# Reshaping a minibinder against an iron-sulfur cluster biosynthesis protein

Our starting design was a helical minibinder of 93 residues, set against an iron-sulfur cluster biosynthesis family protein from Companilactobacillus. Every structure and binding effect we will discuss was computed, not measured.

The target sequence: MKLNIKPQAKEYLANKIPTKSNLLLTTTDGANNYANNSATCALVYSFQLIIINKPDSKFSIAVDNNAGYQIWMNPAEEYLFNDGLNLDFSHGSLVLSDNGGVMDSAVPVIDWRNLVK

The starting binder: SIKEYLKKVAKKIEKDPDIPPEEKIRIILYQLKRVVNAYKGSDEYEKIKFLYYFLVFLFEEALKKAKDSKKSDEIFEKTLKAIVILIEAVLNN

Computed backbone of the complex, before any changes:
Amino acid sequence: MKLNIKPQAKEYLANKIPTKSNLLLTTTDGANNYANNSATCALVYSFQLIIINKPDSKFSIAVDNNAGYQIWMNPAEEYLFNDGLNLDFSHGSLVLSDNGGVMDSAVPVIDWRNLVK
Amino acid sequence: SIKEYLKKVAKKIEKDPDIPPEEKIRIILYQLKRVVNAYKGSDEYEKIKFLYYFLVFLFEEALKKAKDSKKSDEIFEKTLKAIVILIEAVLNN
Repeated sequence: MKLNIKPQAKEYLANKIPTKSNLLLTTTDGANNYANNSATCALVYSFQLIIINKPDSKFSIAVDNNAGYQIWMNPAEEYLFNDGLNLDFSHGSLVLSDNGGVMDSAVPVIDWRNLVK
Repeated sequence: SIKEYLKKVAKKIEKDPDIPPEEKIRIILYQLKRVVNAYKGSDEYEKIKFLYYFLVFLFEEALKKAKDSKKSDEIFEKTLKAIVILIEAVLNN
């Protein structure tokens, strides 16, 4: 699995997190704000980047990238991603896409390191 | 192509022991929806769109049948098999 981080996204991330940070690329917990779990409504996923301090064994797939981050993915979520993953920055937000098109046009960066306080 | 990728995902995920069958169906339908959107304006669009809505209908019927059932995984496994067969049959040219 390889993620191409475009220059504007690389710059945005460098201003938000240290180099070589550990990140999770995963769906949001948007399952909890479900419209009635109708199949027609429940077939939308949104994504997030989570900053962590310690590896999480559930996220065992390494995502190679061109920005020097340690990015991990859950094997169960691998099927949501096509080939040709890109992370760009446009209109004030991170944009995740693949060969199937835009996956999420507003990907948040969430800091879980502070939950260990 | 995204259509060929969907067929590969459907075959691979069907055999994955670590994913519940209901979740397998949700992932396949998510990928098929992306195929529908990518084929908008093509000669195949109406066929692929019809396939998507028909498979969503099958999934909705499975969800109703699985509600309050002790055999929900069995219902979803059968539904999953039907979905994979139909994707192969309709999208295989």

The binder's first helix and the following loop gathered around target Tyr79. Its second helix stretched from target Leu43 past Leu80 to Asp98, and its third met the loop bearing target Ala39 and Leu43. Each trial added mutations to the working design, the best binder up to that point.

## Trial 1: K12F and Q31V

Were the binder to take on K12F and Q31V, the prediction was a large loss of binding. No reliable pose emerged. Binder Lys12 had rested on target Tyr79, while Gln31 had hydrogen-bonded to target Asn82 and the backbone of Tyr79 and Leu80. Valine's side chain cannot make such bonds, which may explain the loss, though Phe12 could share the blame.

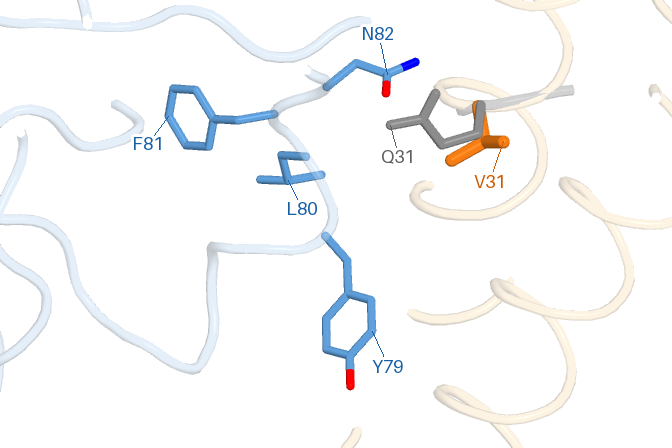
Q31V near target Tyr79, Leu80, Phe81 and Asn82, with the old side chain gray, the new one orange and target residues blue. In every panel, a dashed line is a polar contact in that particular model; the discussion ignores those that don't recur across predictions.

## Trial 2: I2M and F59Y

Here we examined I2M and F59Y, and predicted binding was enhanced. Met2, in the first helix, still lay against target Gly100, and Tyr59, in the third, still met target Ala39. Binder Arg34 gained a hydrogen bond to target Asn82, but the mutated residues' own contacts offered no explanation. Both mutations entered the working design.

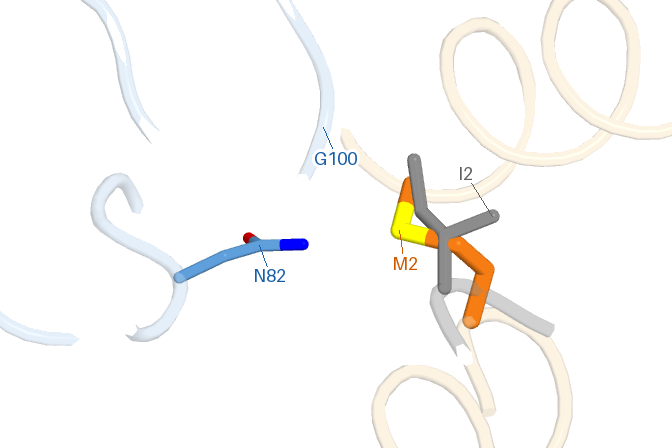
I2M beside target Asn82 and Gly100.

## Trial 3: Y5N, E23Q and Q31R

Y5N, E23Q and Q31R together were predicted to improve binding. Arg31 kept the hydrogen bonds to target Asn82 and the Tyr79 backbone and added the backbone of Phe81, which binder Tyr5 had previously bonded. Asn5 only grazed target Asn82, and Gln23 brushed Ala76. Binder Tyr30 and Arg34 each lost a hydrogen bond but reached target Met103. Arginine's long reach and multiple donors may suit this run of backbone carbonyls, although its effect was not isolated. We carried all three forward.

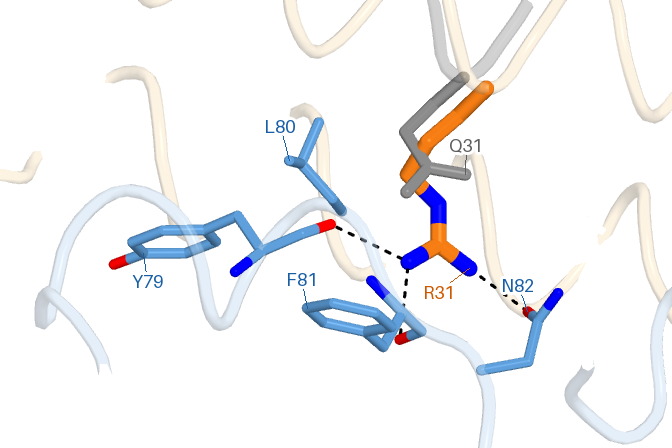
Q31R alongside target Tyr79, Leu80, Phe81 and Asn82.

## Trial 4: R31T and Y59F

With R31T and Y59F, the modelled association seemed to deteriorate sharply. Thr31 hardly reached target Tyr79 and made none of arginine's hydrogen bonds, while Phe59 lost steady contact with target Ala39. Like valine, threonine was plausibly too short for position 31. We kept the working design.

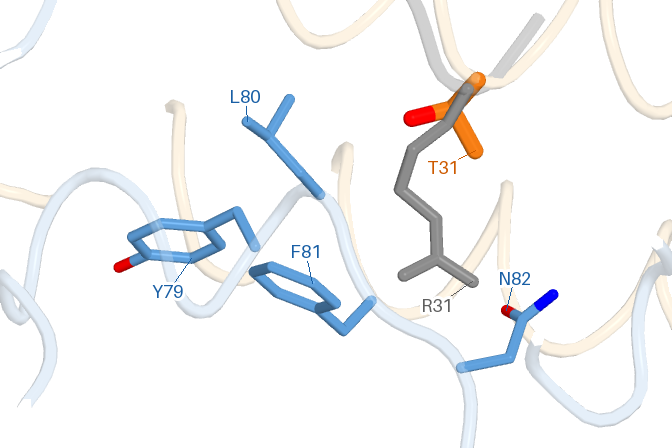
R31T facing target Tyr79, Leu80, Phe81 and Asn82.

## Trial 5: V9M and K12T

Should the binder carry V9M and K12T, its affinity was expected to hold about steady. Both first-helix positions still touched target Tyr79, suggesting some freedom in which side chains cover that ring. With no clear gain, neither mutation was kept.

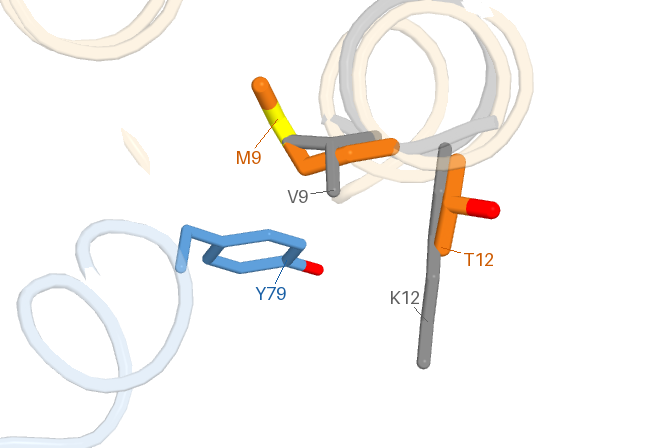
V9M and K12T around target Tyr79.

## Trial 6: E22I and Y53E

Were the binder to adopt E22I and Y53E, the computed result was an improvement in binding. Neither original residue had steady target contact. Afterward Ile22 skimmed target Thr40 and Cys41, and Glu53 stayed clear. However, binder Gln23 and Arg26 gained hydrogen bonds to the target's Thr40 backbone, and Asp16 settled against Tyr79. The benefit may therefore have been indirect, through better seating of the second helix. Both mutations joined the working design.

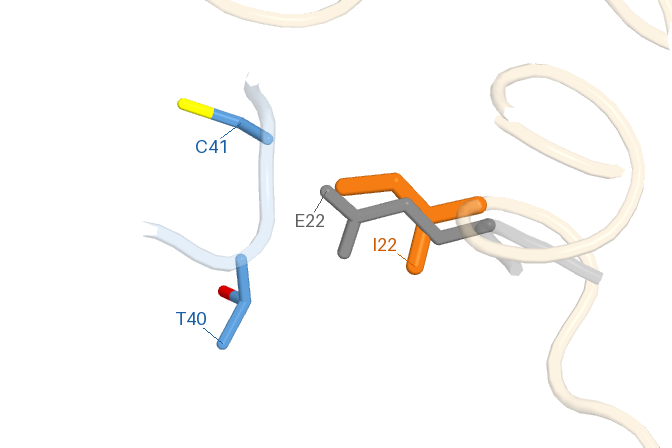
E22I next to target Thr40 and Cys41.

## Trial 7: N5E, R26Q and L29A

Next came N5E, R26Q and L29A, which diminished predicted binding. Binder Arg26 had formed a salt bridge with target Asp29, bonded the backbone of Thr40 and Ala42, and lain along the surrounding loop. Neutral, shorter Gln26 retained only the Thr40 bond and contact with Leu43. Binder Ala29 still met target Leu43, and position 5 remained marginal. Losing arginine's network seemed the likeliest cause, and we dropped the set.

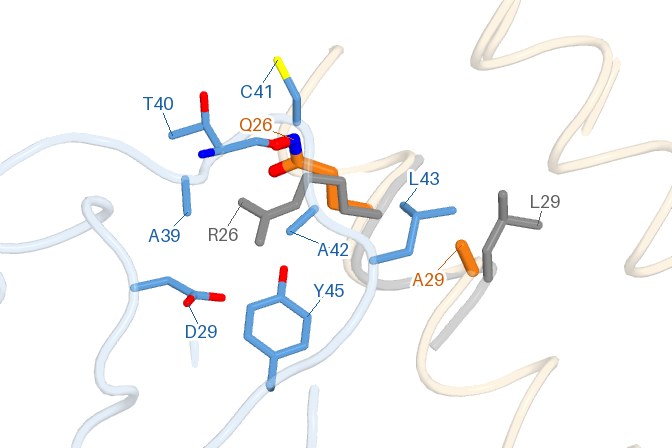
R26Q and L29A by target Asp29, Thr40, Ala42, Leu43 and Tyr45.

## Trial 8: Y30I and R34F

Y30I with R34F was expected to impair binding severely. In the second helix, Ile30 kept target Tyr45 and Leu80 but fell short of Met103. Phe34 found target Tyr45, Phe47 and Met103, giving up arginine's salt bridge to Asp98 and hydrogen bond to the Gly101 backbone. The new hydrophobic contacts apparently could not repay those losses, so the working design stood.

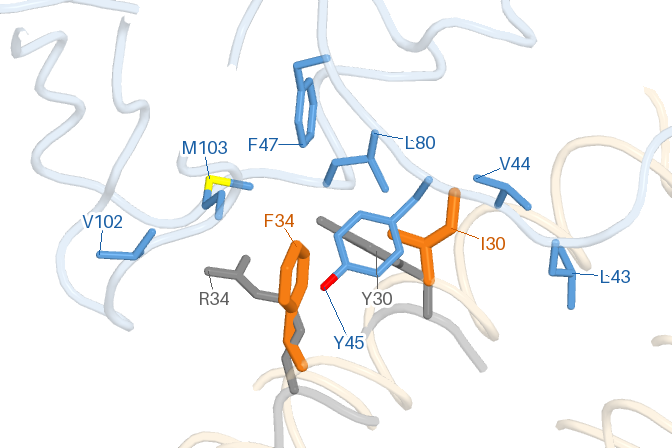
R34F and Y30I among target Tyr45, Phe47, Leu80 and Met103.

## Trial 9: D16N and I27M

With D16N and I27M, the predicted association seemed to weaken. Asn16, in the binder's loop, kept the hydrogen bond to target Tyr79 but no longer nestled against it. Met27 touched target Tyr79 and Leu80 as isoleucine had. Farther off, the binder lost contacts with target Gly100 and Met103, hinting that even conservative changes could disturb the fit. Neither was retained.

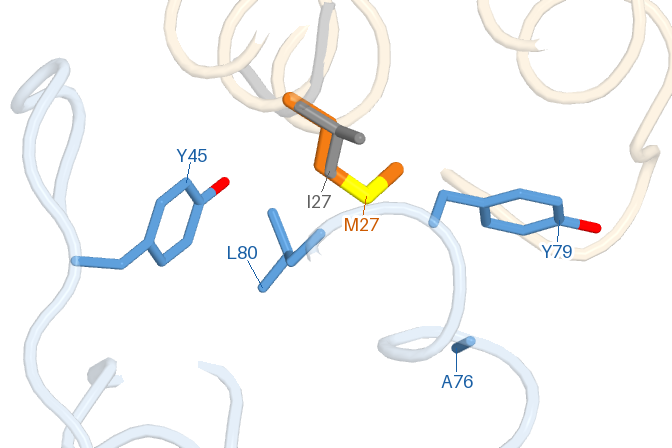
I27M near target Tyr45, Ala76, Tyr79 and Leu80.

## Trial 10: Y52I and V56L

Should the binder carry Y52I and V56L, its affinity was expected to fall steeply. In the third helix, Ile52 lost tyrosine's faint contact with target Leu43, while Leu56 maintained valine's. Binder Gln23 and Arg26 both released the target's Thr40 backbone. Perhaps the altered side-chain shapes unsettled the neighboring helix. We discarded the pair.

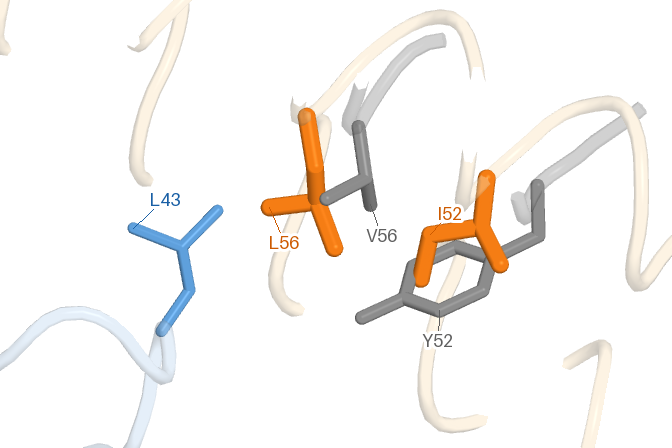
V56L and Y52I beside target Leu43.

## Trial 11: L29Y and V56T

Were the binder to receive L29Y and V56T, the modelled result was a large loss of binding. Binder Tyr29 still touched target Leu43, but Thr56 and Arg26 lost steady contact with it. An exposed leucine suits close-fitting nonpolar neighbors, so tyrosine's bulk or threonine's hydroxyl may have spoiled the fit. The working design was unchanged.

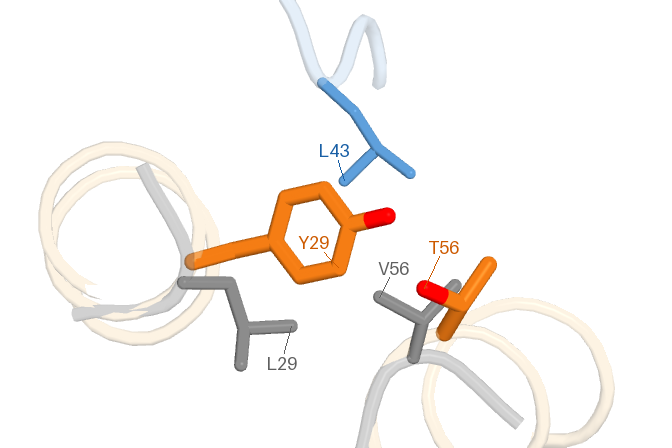
L29Y and V56T around target Leu43.

## Trial 12: I13A and L29K

Here we tested I13A and L29K, and predicted binding was greatly diminished. The complex could not be placed with confidence. Binder Ile13 had covered target Tyr79, and Leu29 had covered target Leu43. Shrinking one and charging the other plausibly weakened both hydrophobic patches at once. Neither mutation went forward.

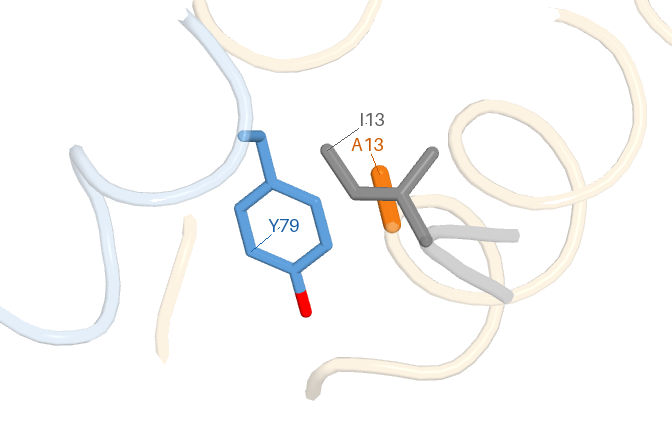
I13A next to target Tyr79.

## Trial 13: I27Y and R34M

I27Y and R34M were predicted to impair binding a great deal. Tyr27 added contacts with target Tyr45 and Ala76, including a bond to the Ala76 backbone, but binder Val9 and Lys12 came away from target Tyr79. Met34 lay against target Gly100 and Gly101 without the Asp98 salt bridge or the backbone hydrogen bond. As with phenylalanine, an uncharged replacement seemed a poor substitute for Arg34. We set both aside.

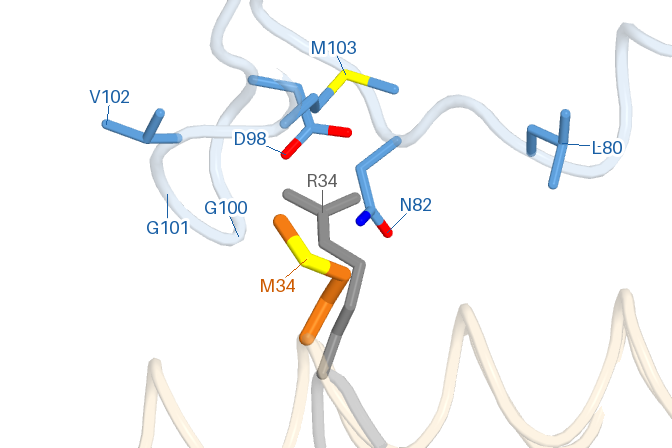
R34M near target Asp98, Gly100, Gly101 and Met103.

## Trial 14: D16G, V56I and L63F

With D16G, V56I and L63F, the computed association seemed to deteriorate badly. The pose shifted. Gly16 let go of target Tyr79, Ile56 scarcely met Leu43, and third-helix Phe63 moved from target Cys41 to Ala39. Binder Arg26 also lost its salt bridge to target Asp29. With changes so widespread, no single cause stood out, and none of the three was kept.

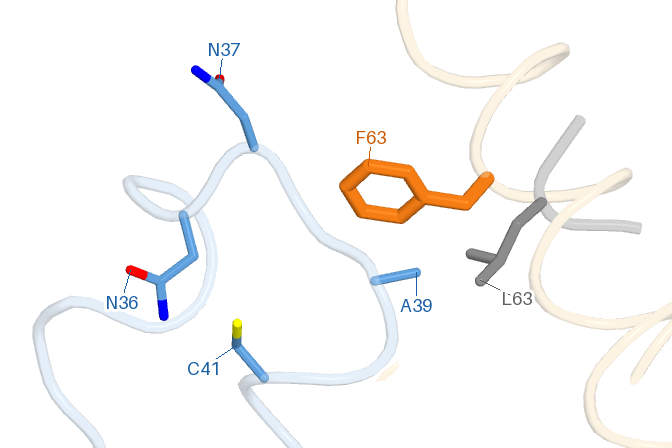
L63F by target Asn36, Asn37, Ala39 and Cys41.

## Trial 15: D16L, R26L and R31Y

Should the binder carry D16L, R26L and R31Y, its affinity was predicted to drop sharply. No dependable arrangement was found. Leucines could not supply the side-chain bonds of Asp16 to target Tyr79 or of Arg26 to target Asp29, and tyrosine was unlikely to reproduce Arg31's spread of hydrogen bonds. We stayed with the working design.

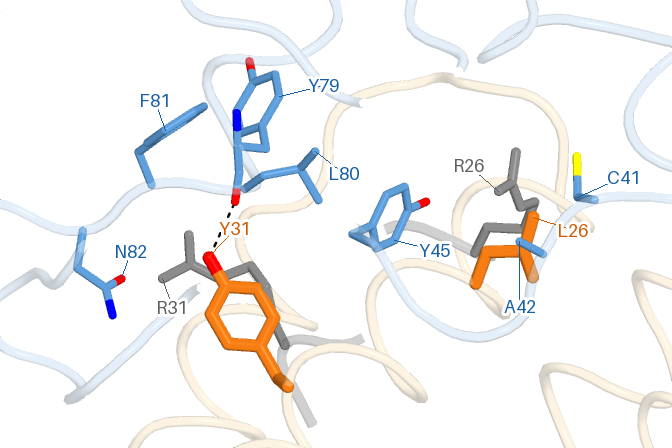
R26L and R31Y near target Cys41, Ala42, Tyr45, Tyr79, Phe81 and Asn82.

## Trial 16: D16P and L63M

Were the binder to take on D16P and L63M, the expected result was a large loss of binding. The model gave no trustworthy pose. Proline could not replace Asp16's hydrogen bond to target Tyr79 and may have distorted the binder's loop. The effect of exchanging Leu63, which had touched target Cys41, remained unresolved. This pair too was dropped.

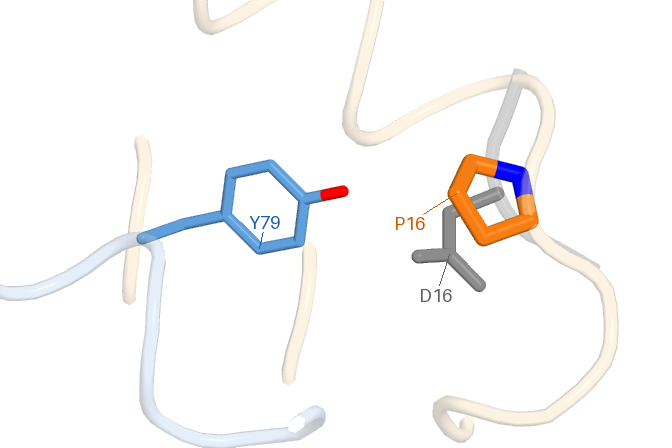
D16P beside target Tyr79.

## The resulting design

The best design was the one from trial 6, carrying I2M, Y5N, E22I, E23Q, Q31R, Y53E and F59Y. Its predicted binding was far better than the starting design's, and its interface was modelled with confidence.

Its sequence: SMKENLKKVAKKIEKDPDIPPIQKIRIILYRLKRVVNAYKGSDEYEKIKFLYEFLVFLYEEALKKAKDSKKSDEIFEKTLKAIVILIEAVLNN

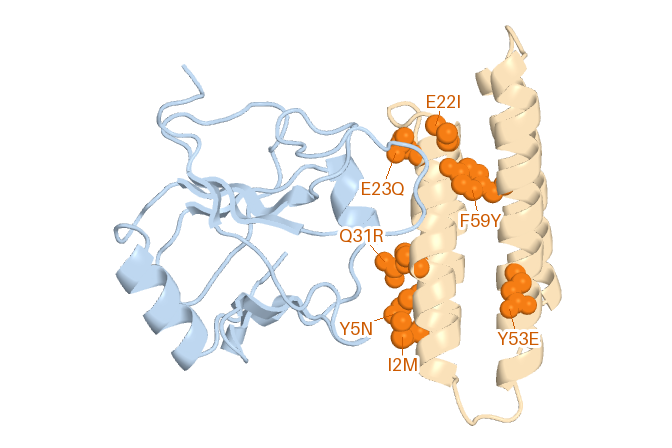
The whole final complex, with the target pale blue, the binder pale orange and side chains that differ from the start as orange spheres.

## What this target wanted

The predictions favored three arginines along the binder's second helix: Arg26 for target Asp29 and the backbone of Thr40 and Ala42, Arg31 for Asn82 and the backbone of Tyr79 and Phe81, and Arg34 for Asp98 and the Gly101 backbone. Between them, binder Tyr30 spanned target Tyr45, Leu80 and Met103.

They also favored nonpolar cover for target Tyr79 from binder Ile13, Ile19 and Ile27, with Asp16 supplying a hydrogen bond and some latitude at positions 9 and 12. Target Leu43 was best served by the binder's aliphatic Leu29 and Val56. Nearby, binder Gln23 and Tyr59 bonded the backbone of target Thr40 and Cys41, respectively.

Because mutations always came in groups, these preferences remained inferences. Still, the predictions argued against trading the arginines for uncharged side chains, replacing Asp16, or altering the size or polarity of the residues around target Leu43.